Designing a nanobody against an archaeal BsuPI domain protein

The target is an intracellular proteinase inhibitor BsuPI domain-containing protein from a Thermoplasmata archaeon, possibly just one domain of it. The binding site is a patch of beta strands and adjoining loops.

Target sequence: MKIISVGEKDMVWHFGERVTLNVTVKSSTLLDNVTITIAGLKNKLNQMKLYKSTVIELAKGTDIISFSYSVPTCSPCNRLDPGVYYVNATISRNGEVLAEGSGTVKLVK

Starting nanobody: QVQLQESGGGLVQAGGSLRLSCAASGNTFSEMVFGWYRQAPGKEREFVAAIFTSGSTLYADSVKGRFTISRDNAKNTVYLQMNSLKPEDTAVYYCASLSKKYWGQGTQVTVSS

Predicted starting complex, target first:
């Protein structure tokens, strides 16, 4: 079980934009009851402004999981400056981490 | 929320073509990302193809060059054009959102030799 990518290369998100984050994975078998957790956009106060978790089935072979997200509208209000941020994905099942991966996104006004 | 309904399955001879449709209900279609999956009897469900909001696509290796996924946002419909069909393409085909939240009930495709 591997995470192939978290988002696309050179992603750019604008404050206030509604975006889709795609996580590409590869598994040798179908896996049910898998938890995927997305965390990123850590602000100056160490708060993750992006956090999503869901329980899904992963199909055999390559699979893609998409997450919708509304980028915060007010940079100062969220202590979230323009810049480059990590976005991390974790796949777990039955309390065990099966895979981890990361990507980056550039936040712009 | 969103309901997905596949159609266009059936019996076709090897080498033939078939076009599947997936009609989506709801008002957020243009913002959603979709895929096709298939499951043959006694086998695990596998990924077939995906289409993103940008129009970009991704295919399983086993169908590259033979299948084409497309979308029509005006009709709230996703399509899978299947050409050069083989007996190993026989399966129930499911349309799904890539959030994994919404799934169709499936449509049977049977390819005879």
């Amino acid at each position: 079980m591997k995470i192939i990518s978290v988002g696309e290369k050179d992603m750019v998100w604008h404050f206030g934009e509604r975006v889709t984050l795609n996580v590409t994975v590869k598994s040798s078998t179908l896996l049910d009851n898998v938890t995927i957790t997305i965390a990123g956009l850590k602000n100056k106060l160490n708060q993750m402004k992006l956090y999503k978790s869901t329980v899904i089935e992963l199909a055999k072979g390559t699979d893609i999981i998409s997450f919708s997200y509304s980028v915060p509208t007010c940079s100062p209000c969220n202590r979230l400056d323009p810049g480059v941020y990590y976005v991390n994905a974790t796949i777990s099942r039955n309390g065990e981490v099966l895979a981890e991966g990361s990507g980056t996104v550039k936040l712009v006004k | 929320q969103v309901q997905l309904q596949e159609s266009g399955g059936g019996l076709v001879q090897a080498g033939g073509s078939l076009r599947l449709s997936c009609a989506a209900s709801g008002n957020t279609f243009s913002e959603m990302v979709f895929g096709w999956y298939r499951q043959a009897p006694g086998k695990e469900r596998e990924f077939v193809a995906a289409i993103f909001t940008s129009g970009s696509t991704l295919y399983a290796d086993s169908v590259k060059g033979r299948f084409t996924i497309s979308r029509d946002n005006a009709k709230n419909t996703v399509y899978l054009q299947m050409n050069s069909l083989k007996p190993e393409d026989t399966a129930v085909y499911y349309c799904a959102s890539l959030s994994k939240k919404y799934w169709g009930q499936g449509t049977q495709v049977t390819v005879s030799s």

All structures and binding effects here are computed, not measured, and may be mistaken. Numbering is sequential along each chain, not an antibody scheme.

At the start, the binder's CDR3 hydrogen-bonds to the target strand carrying Asp63, Ile64 and Ser66, while CDR1 and CDR2 cover that strand and nearby Asn22. The binder's framework also reaches the target's loops, including Leu30 and Glu57. Each design modifies the running best, initially the starting nanobody. Substituted residues always belong to the binder, and the residues they touch belong to the target.

1. Problem: In CDR2, Phe52 rests on Asn22 and Leu58 on Ile64. In CDR3, Leu98 covers Ile64, and both it and Ser99 make backbone hydrogen bonds to Ser66. What verdict describes the predicted binding consequence of F52W+L58I+L98V+S99N? Solution: Decline, and a large one. The design has no reliable placement on the target, so the cause cannot be traced to any one substitution.

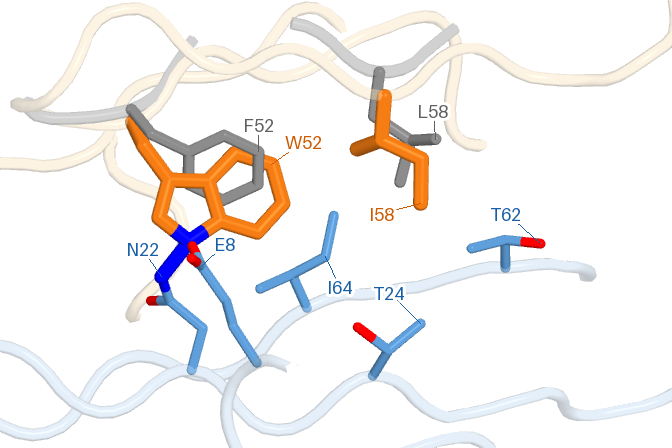
F52W and L58I near target Glu8, Asn22, Thr24, Thr62 and Ile64, with old side chains gray, new ones orange and target residues blue. Only one of the repeated predictions is pictured each time, with dashes for its possible hydrogen bonds; only those that persist from model to model count as bonds in the text.

2. Problem: Ala50 in CDR2 grazes Ile64, while Leu98 lies against it and bonds to the Ser66 backbone. How should A50R+L98I rank against the running best? Solution: Far below it in predicted binding, with no dependable docking. A long, charged arginine may fit poorly beside hydrophobic Ile64, though L98I could also be responsible.

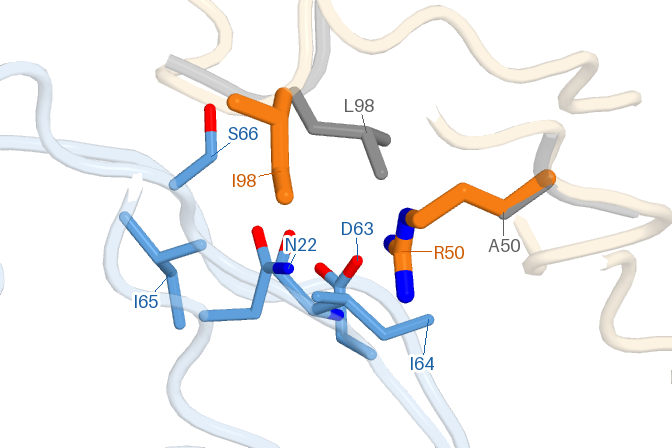
L98I and A50R laid onto the earlier design's pose, near target Asn22 and Asp63 through Ser66.

3. Problem: Leu58 leans on Ile64. Should L58F be avoided? Solution: No, it boosts predicted binding and becomes the running best. Phe58 covers Thr62 as well as Ile64, probably because a flat ring spans more of the strand. The gain comes even though the binder's Ser99 loses its hydrogen bond to Ser66.

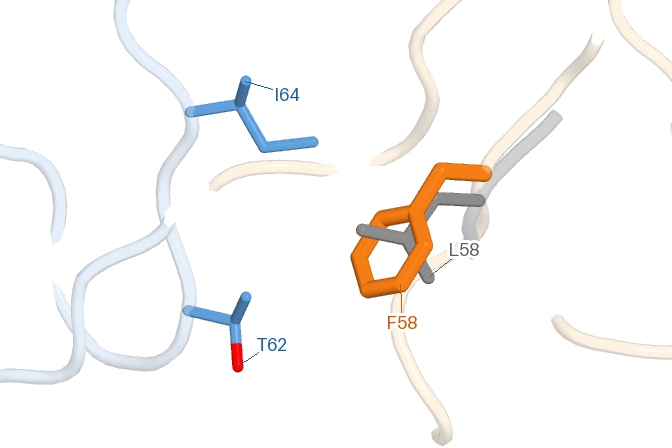
L58F beside target Thr62 and Ile64.

4. Problem: Phe52 now touches Asn22 and Ile64, Phe58 covers Thr62 and Ile64, Leu98 holds Ile64 and Ser66, and Ser99 skims Ile56 and Ser66. Is F52V+F58I+L98F+S99D a good idea or a bad idea? Solution: Bad idea; predicted binding drops sharply. Val52 and Phe98 make only glancing contact, Ile58 misses Thr62, and position 98 loses its backbone bond. Asp99 merely brushes Ser66. Thinner coverage of the strand is the likely cause.

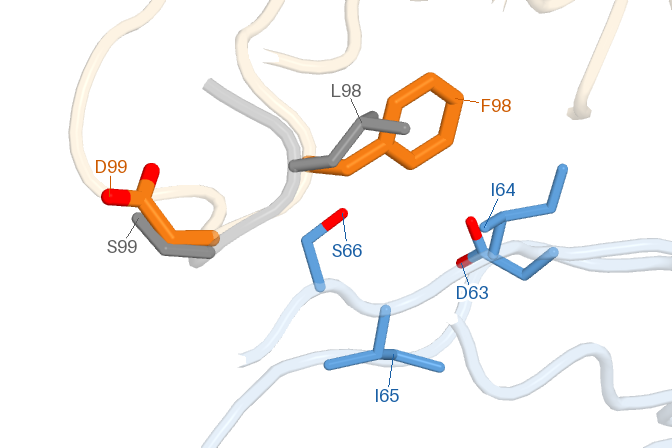
L98F and S99D near target Asp63 through Ser66.

5. Problem: Phe52 and Phe58 share Ile64, and Ser99 sits loosely by Ser66. Lys100 in CDR3 touches Ile56, bonds to the Glu57 backbone and forms a salt bridge with Asp63. What is expected of F52M+F58M+S99Y+K100R? Solution: Decline, a steep one. Both methionines keep Ile64 and Tyr99 reaches Ser68, but Arg100 finds no lasting partner, and the binder's Lys101 takes over Ile56 and Asp63. A shifted CDR3 and the loss of both rings may each contribute.

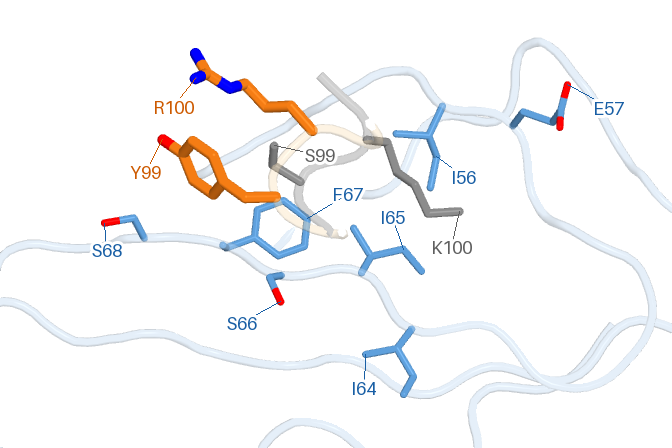
K100R and S99Y near target Ile56, Glu57 and Ile64 through Ser68.

6. Problem: Leu98 contacts Ile64 and the Ser66 backbone, and Ser99 lightly touches Ile56 and Ser66. Where does L98F+S99I rank? Solution: Far below the running best in predicted binding. No trustworthy complex emerges. Added bulk may hinder the close approach that backbone pairing needs.

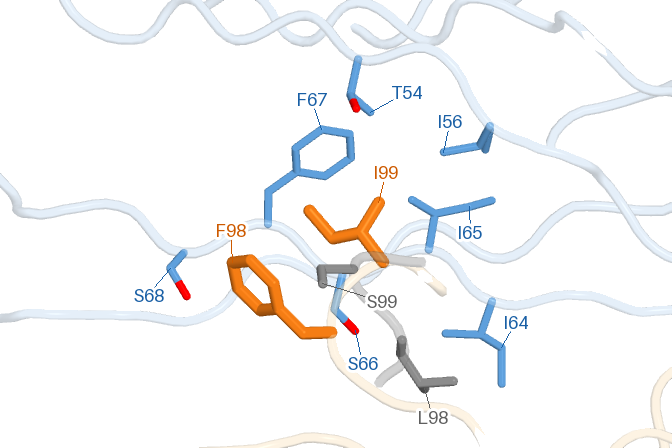
L98F and S99I near target Thr54, Ile56 and Ile64 through Ser68.

7. Problem: Val33 in CDR1 sits against Ser66, whose backbone pairs with Leu98. Should V33W+L98I be avoided? Solution: Yes, predicted binding falls steeply and the placement becomes uncertain. Tryptophan may crowd Ser66, or isoleucine's branch near the backbone may disturb the pairing; this design cannot separate the two.

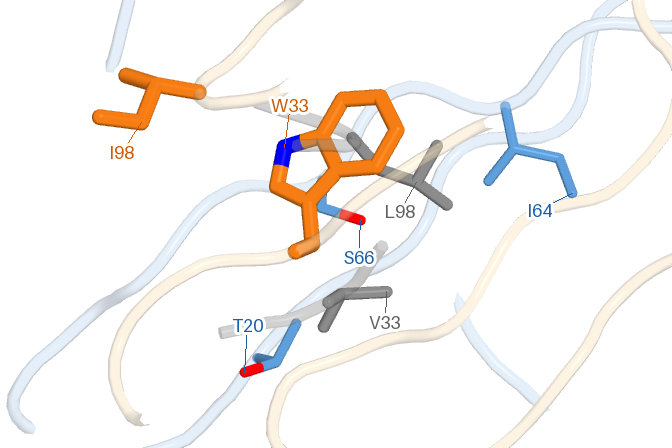
V33W and L98I near target Thr20, Ile64 and Ser66.

8. Problem: Again Val33 touches Ser66, and Leu98 touches Ile64 and bonds to Ser66. V33E+L98M: good idea or bad? Solution: Good idea; predicted affinity rises, and both substitutions enter the running best. Glu33 keeps Ser66 and hydrogen-bonds to Thr20, while flexible Met98 preserves leucine's contacts. The binder's Lys100 gains Ile65, although its framework Phe47 lets go of the strand. The added reach plausibly helps, but neither substitution can claim the credit alone.

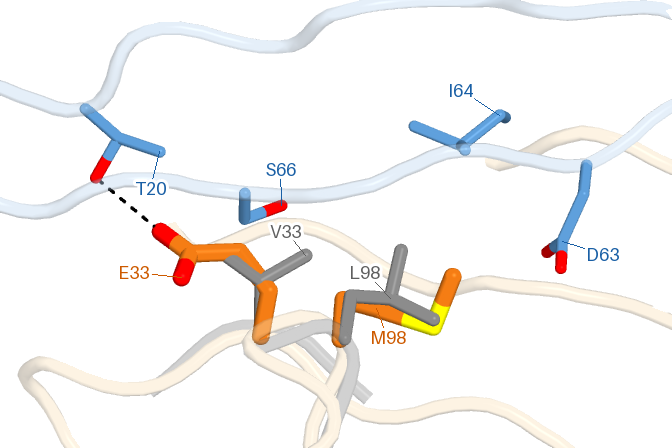
L98M and V33E near target Thr20, Asp63, Ile64 and Ser66.

9. Problem: Glu33 hydrogen-bonds to Thr20 and lies against Ser66. Which word sums up the predicted effect of E33F? Solution: Decline, a severe one, leaving no credible binding position. Phenylalanine cannot make the hydrogen bond, and its rigid ring is probably too large for the space by these small polar residues.

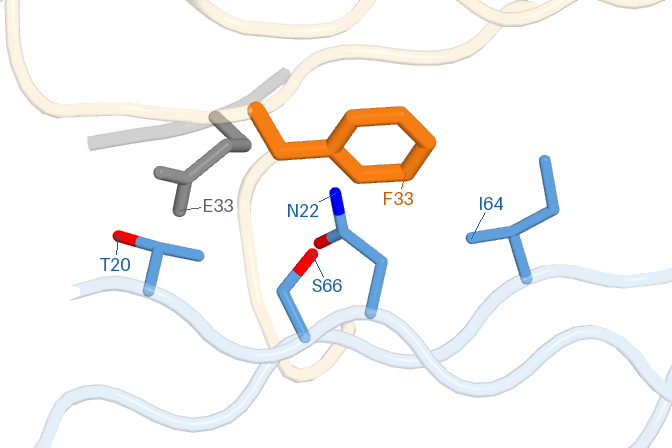
E33F near target Thr20, Asn22, Ile64 and Ser66.

10. Problem: Glu31 in CDR1 has no regular partner, Glu33 bonds to Thr20, Ser99 skims the surface, and Lys100 touches Ile56 and Ile65 while pairing with Asp63. How does E31V+E33S+S99N+K100L rank? Solution: Far below the running best, by prediction, without a dependable pose. Serine is probably too short to replace glutamate, and leucine offers no polar group at position 100, but the blame cannot be divided.

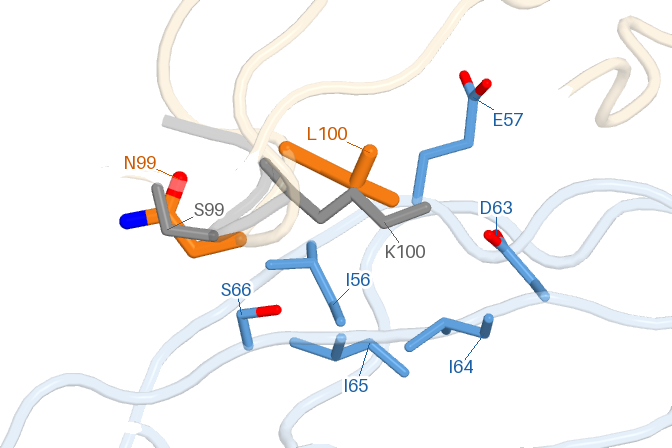
K100L and S99N laid onto the earlier design's pose, near target Ile56, Glu57 and Asp63 through Ser66.

11. Problem: Glu33 contacts Thr20 and Ser66, Phe52 contacts Asn22 and Ile64, Met98 holds Ile64 and Ser66, and Ser99 is only loosely engaged. Should E33K+F52W+M98N+S99H be avoided? Solution: Yes, expected binding plunges, and the docking is unreliable. Polar asparagine seems a poor cover for Ile64, though it is only one of several suspects.

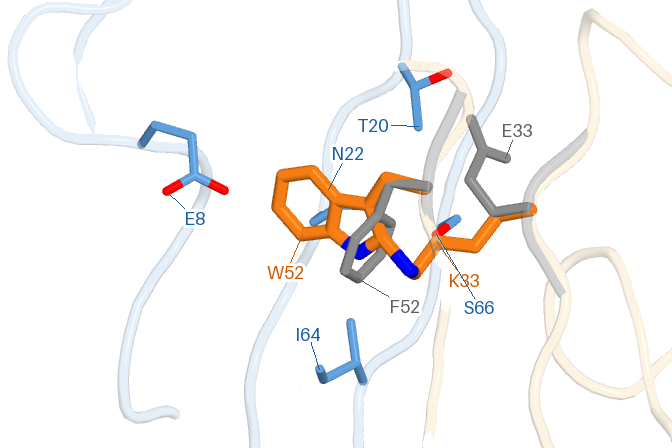
F52W and E33K laid onto the earlier design's pose, near target Glu8, Thr20, Asn22, Ile64 and Ser66.

12. Problem: Phe52 spans Asn22 and Ile64. Is F52N a good idea? Solution: Bad idea; predicted binding drops. Asn52 makes no consistent contact, and the binder's Glu33 switches its hydrogen bond from Thr20 to Asn22. The small amide apparently cannot bridge the strands as the ring does.

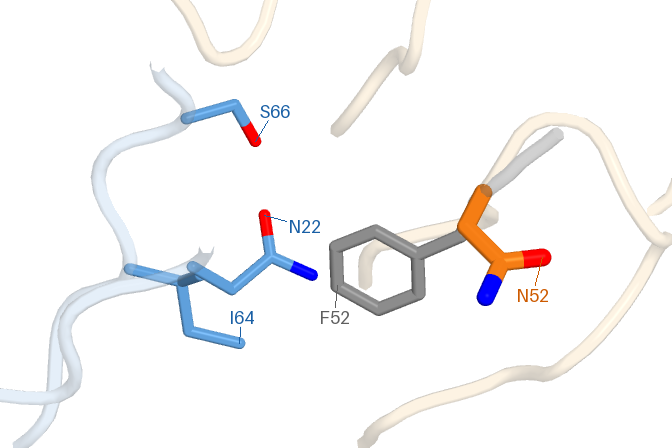
F52N near target Asn22, Ile64 and Ser66.

13. Problem: Phe52 lies on Asn22 and Ile64, and Lys100 engages Ile56, Ile65 and Asp63. What is predicted for F52W+K100N? Solution: Decline, and a heavy one. As in the earlier Trp52 designs, no convincing complex forms. The larger ring may not fit, although shortening the side chain at 100 could matter too.

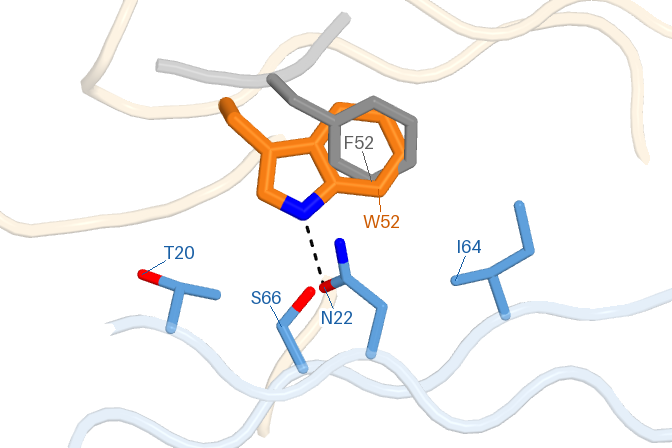
F52W near target Thr20, Asn22, Ile64 and Ser66.

14. Problem: Phe52 covers Asn22 and Ile64, and Phe58 covers Thr62 and Ile64. Where should F52I+F58W be placed? Solution: Far below the running best in modelled binding. Ile52 only grazes Asn22, and Trp58 keeps Ile64 but misses Thr62. Shape seems to matter beyond hydrophobicity, since both replacements are greasy yet cover less.

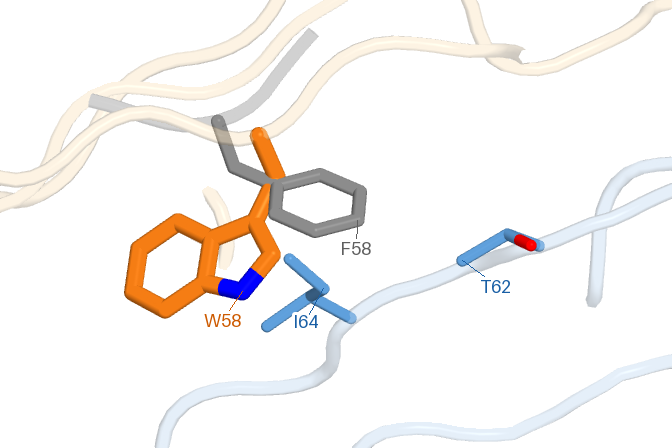
F58W beside target Thr62 and Ile64.

15. Problem: Glu33 bonds to Thr20, and Ser99 brushes Ile56, Ile65 and Ser66. Should E33L+S99F be avoided? Solution: Yes, predicted binding drops greatly, with no settled placement. Leucine gives up the hydrogen bond and phenylalanine may crowd the strand, but neither is tested alone.

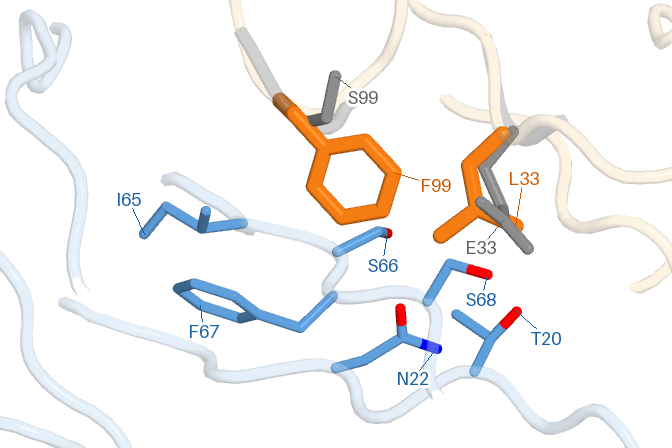
S99F and E33L laid onto the earlier design's pose, near target Thr20, Asn22 and Ile65 through Ser68.

16. Problem: Ser99 makes only faint contact with Ile56, Ile65 and Ser66. S99D: good idea or bad? Solution: Neither, really. Predicted binding holds steady, and the running best keeps serine. Asp99 still just skims Ile56 and Ser66, suggesting that a small polar side chain contributes little here.

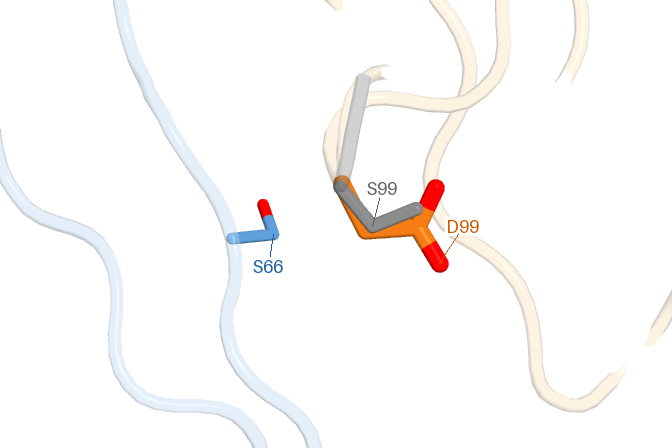
S99D beside target Ser66.

17. Problem: Glu33 bonds to Thr20, Phe58 covers Thr62 and Ile64, Met98 holds Ile64 and Ser66, and Lys100 touches Ile56, Ile65 and Asp63. What word describes the predicted consequence of E33V+F58L+M98A+K100R? Solution: Decline, by a wide margin. Val33 loses Thr20 and Leu58 loses Thr62. Ala98 keeps methionine's partners, and Arg100 keeps the Asp63 salt bridge but not Ile65. Those surviving bonds apparently cannot make up for smaller side chains at 33, 58 and 98.

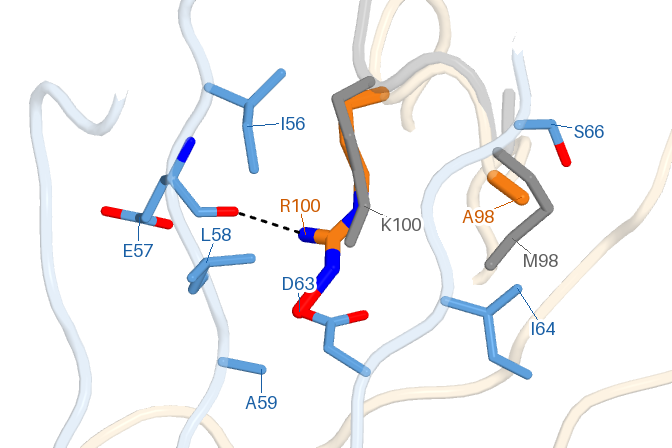
K100R and M98A near target Ile56 through Ala59, Asp63, Ile64 and Ser66.

18. Problem: Glu33 touches Thr20 and Ser66, Phe58 covers Thr62 and Ile64, Ser99 skims the surface, and Lys100 meets Ile56, Ile65 and Asp63. How should E33V+F58Y+S99D+K100H rank? Solution: Above the running best in predicted binding, so it takes over. Val33 touches Thr20 and Ser66 without the hydrogen bond, Tyr58 extends to Thr24, and Asp99 stays peripheral. His100 keeps both isoleucines and trades the salt bridge for a hydrogen bond to the Ile64 backbone. The binder's Phe47 returns to Thr62 and Ile64, while some framework bonds to the loops disappear. Broader strand coverage may explain the gain, though no substitution is singled out.

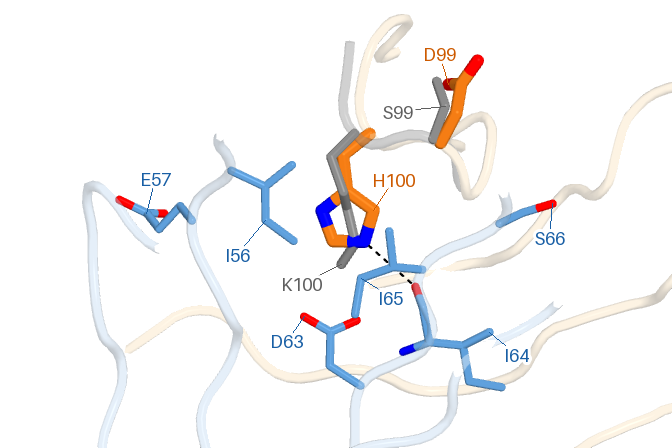
K100H and S99D near target Ile56, Glu57 and Asp63 through Ser66.

Design 18 is the best overall, with a confidently modelled interface and predicted binding far above the start. Position 33 is back to valine, so the net change is L58Y+L98M+S99D+K100H.

Final sequence: QVQLQESGGGLVQAGGSLRLSCAASGNTFSEMVFGWYRQAPGKEREFVAAIFTSGSTYYADSVKGRFTISRDNAKNTVYLQMNSLKPEDTAVYYCASMDHKYWGQGTQVTVSS

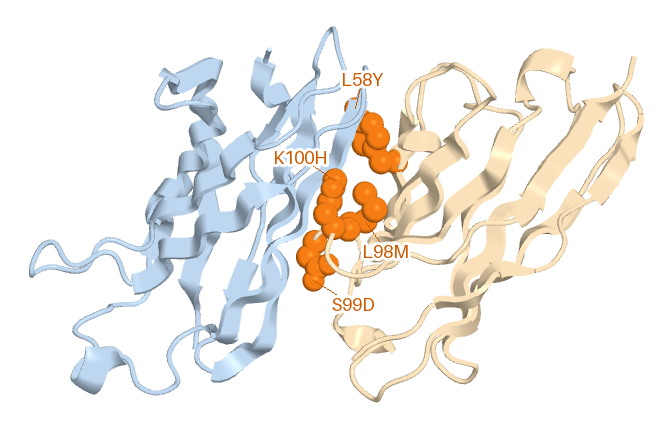
The whole final complex, with the target pale blue, the binder pale orange and side chains that differ from the start as orange spheres.

The predictions favor a binder that surrounds the target's Ile64 with hydrophobic side chains: phenylalanine at 47 and 52, phenylalanine or tyrosine at 58, and leucine or methionine at 98, whose backbone pairs with the target's Ser66. Position 33 suits valine or glutamate, and 99 a small polar residue. Position 100 suits histidine or lysine, which can lie against the target's Ile56 and Ile65 while making a polar bond. The binder's Tyr37, Arg45 and Thr53, never varied, bond to the target's Asp63, Glu57 and Thr20 respectively.

The predictions most directly argue against phenylalanine at 33 and asparagine at 52. Other replacements of Phe52, valine, isoleucine or phenylalanine at 98, bulky residues at 99 and arginine at 100 also appear only in poorer designs, but always alongside other substitutions, so those warnings are less certain.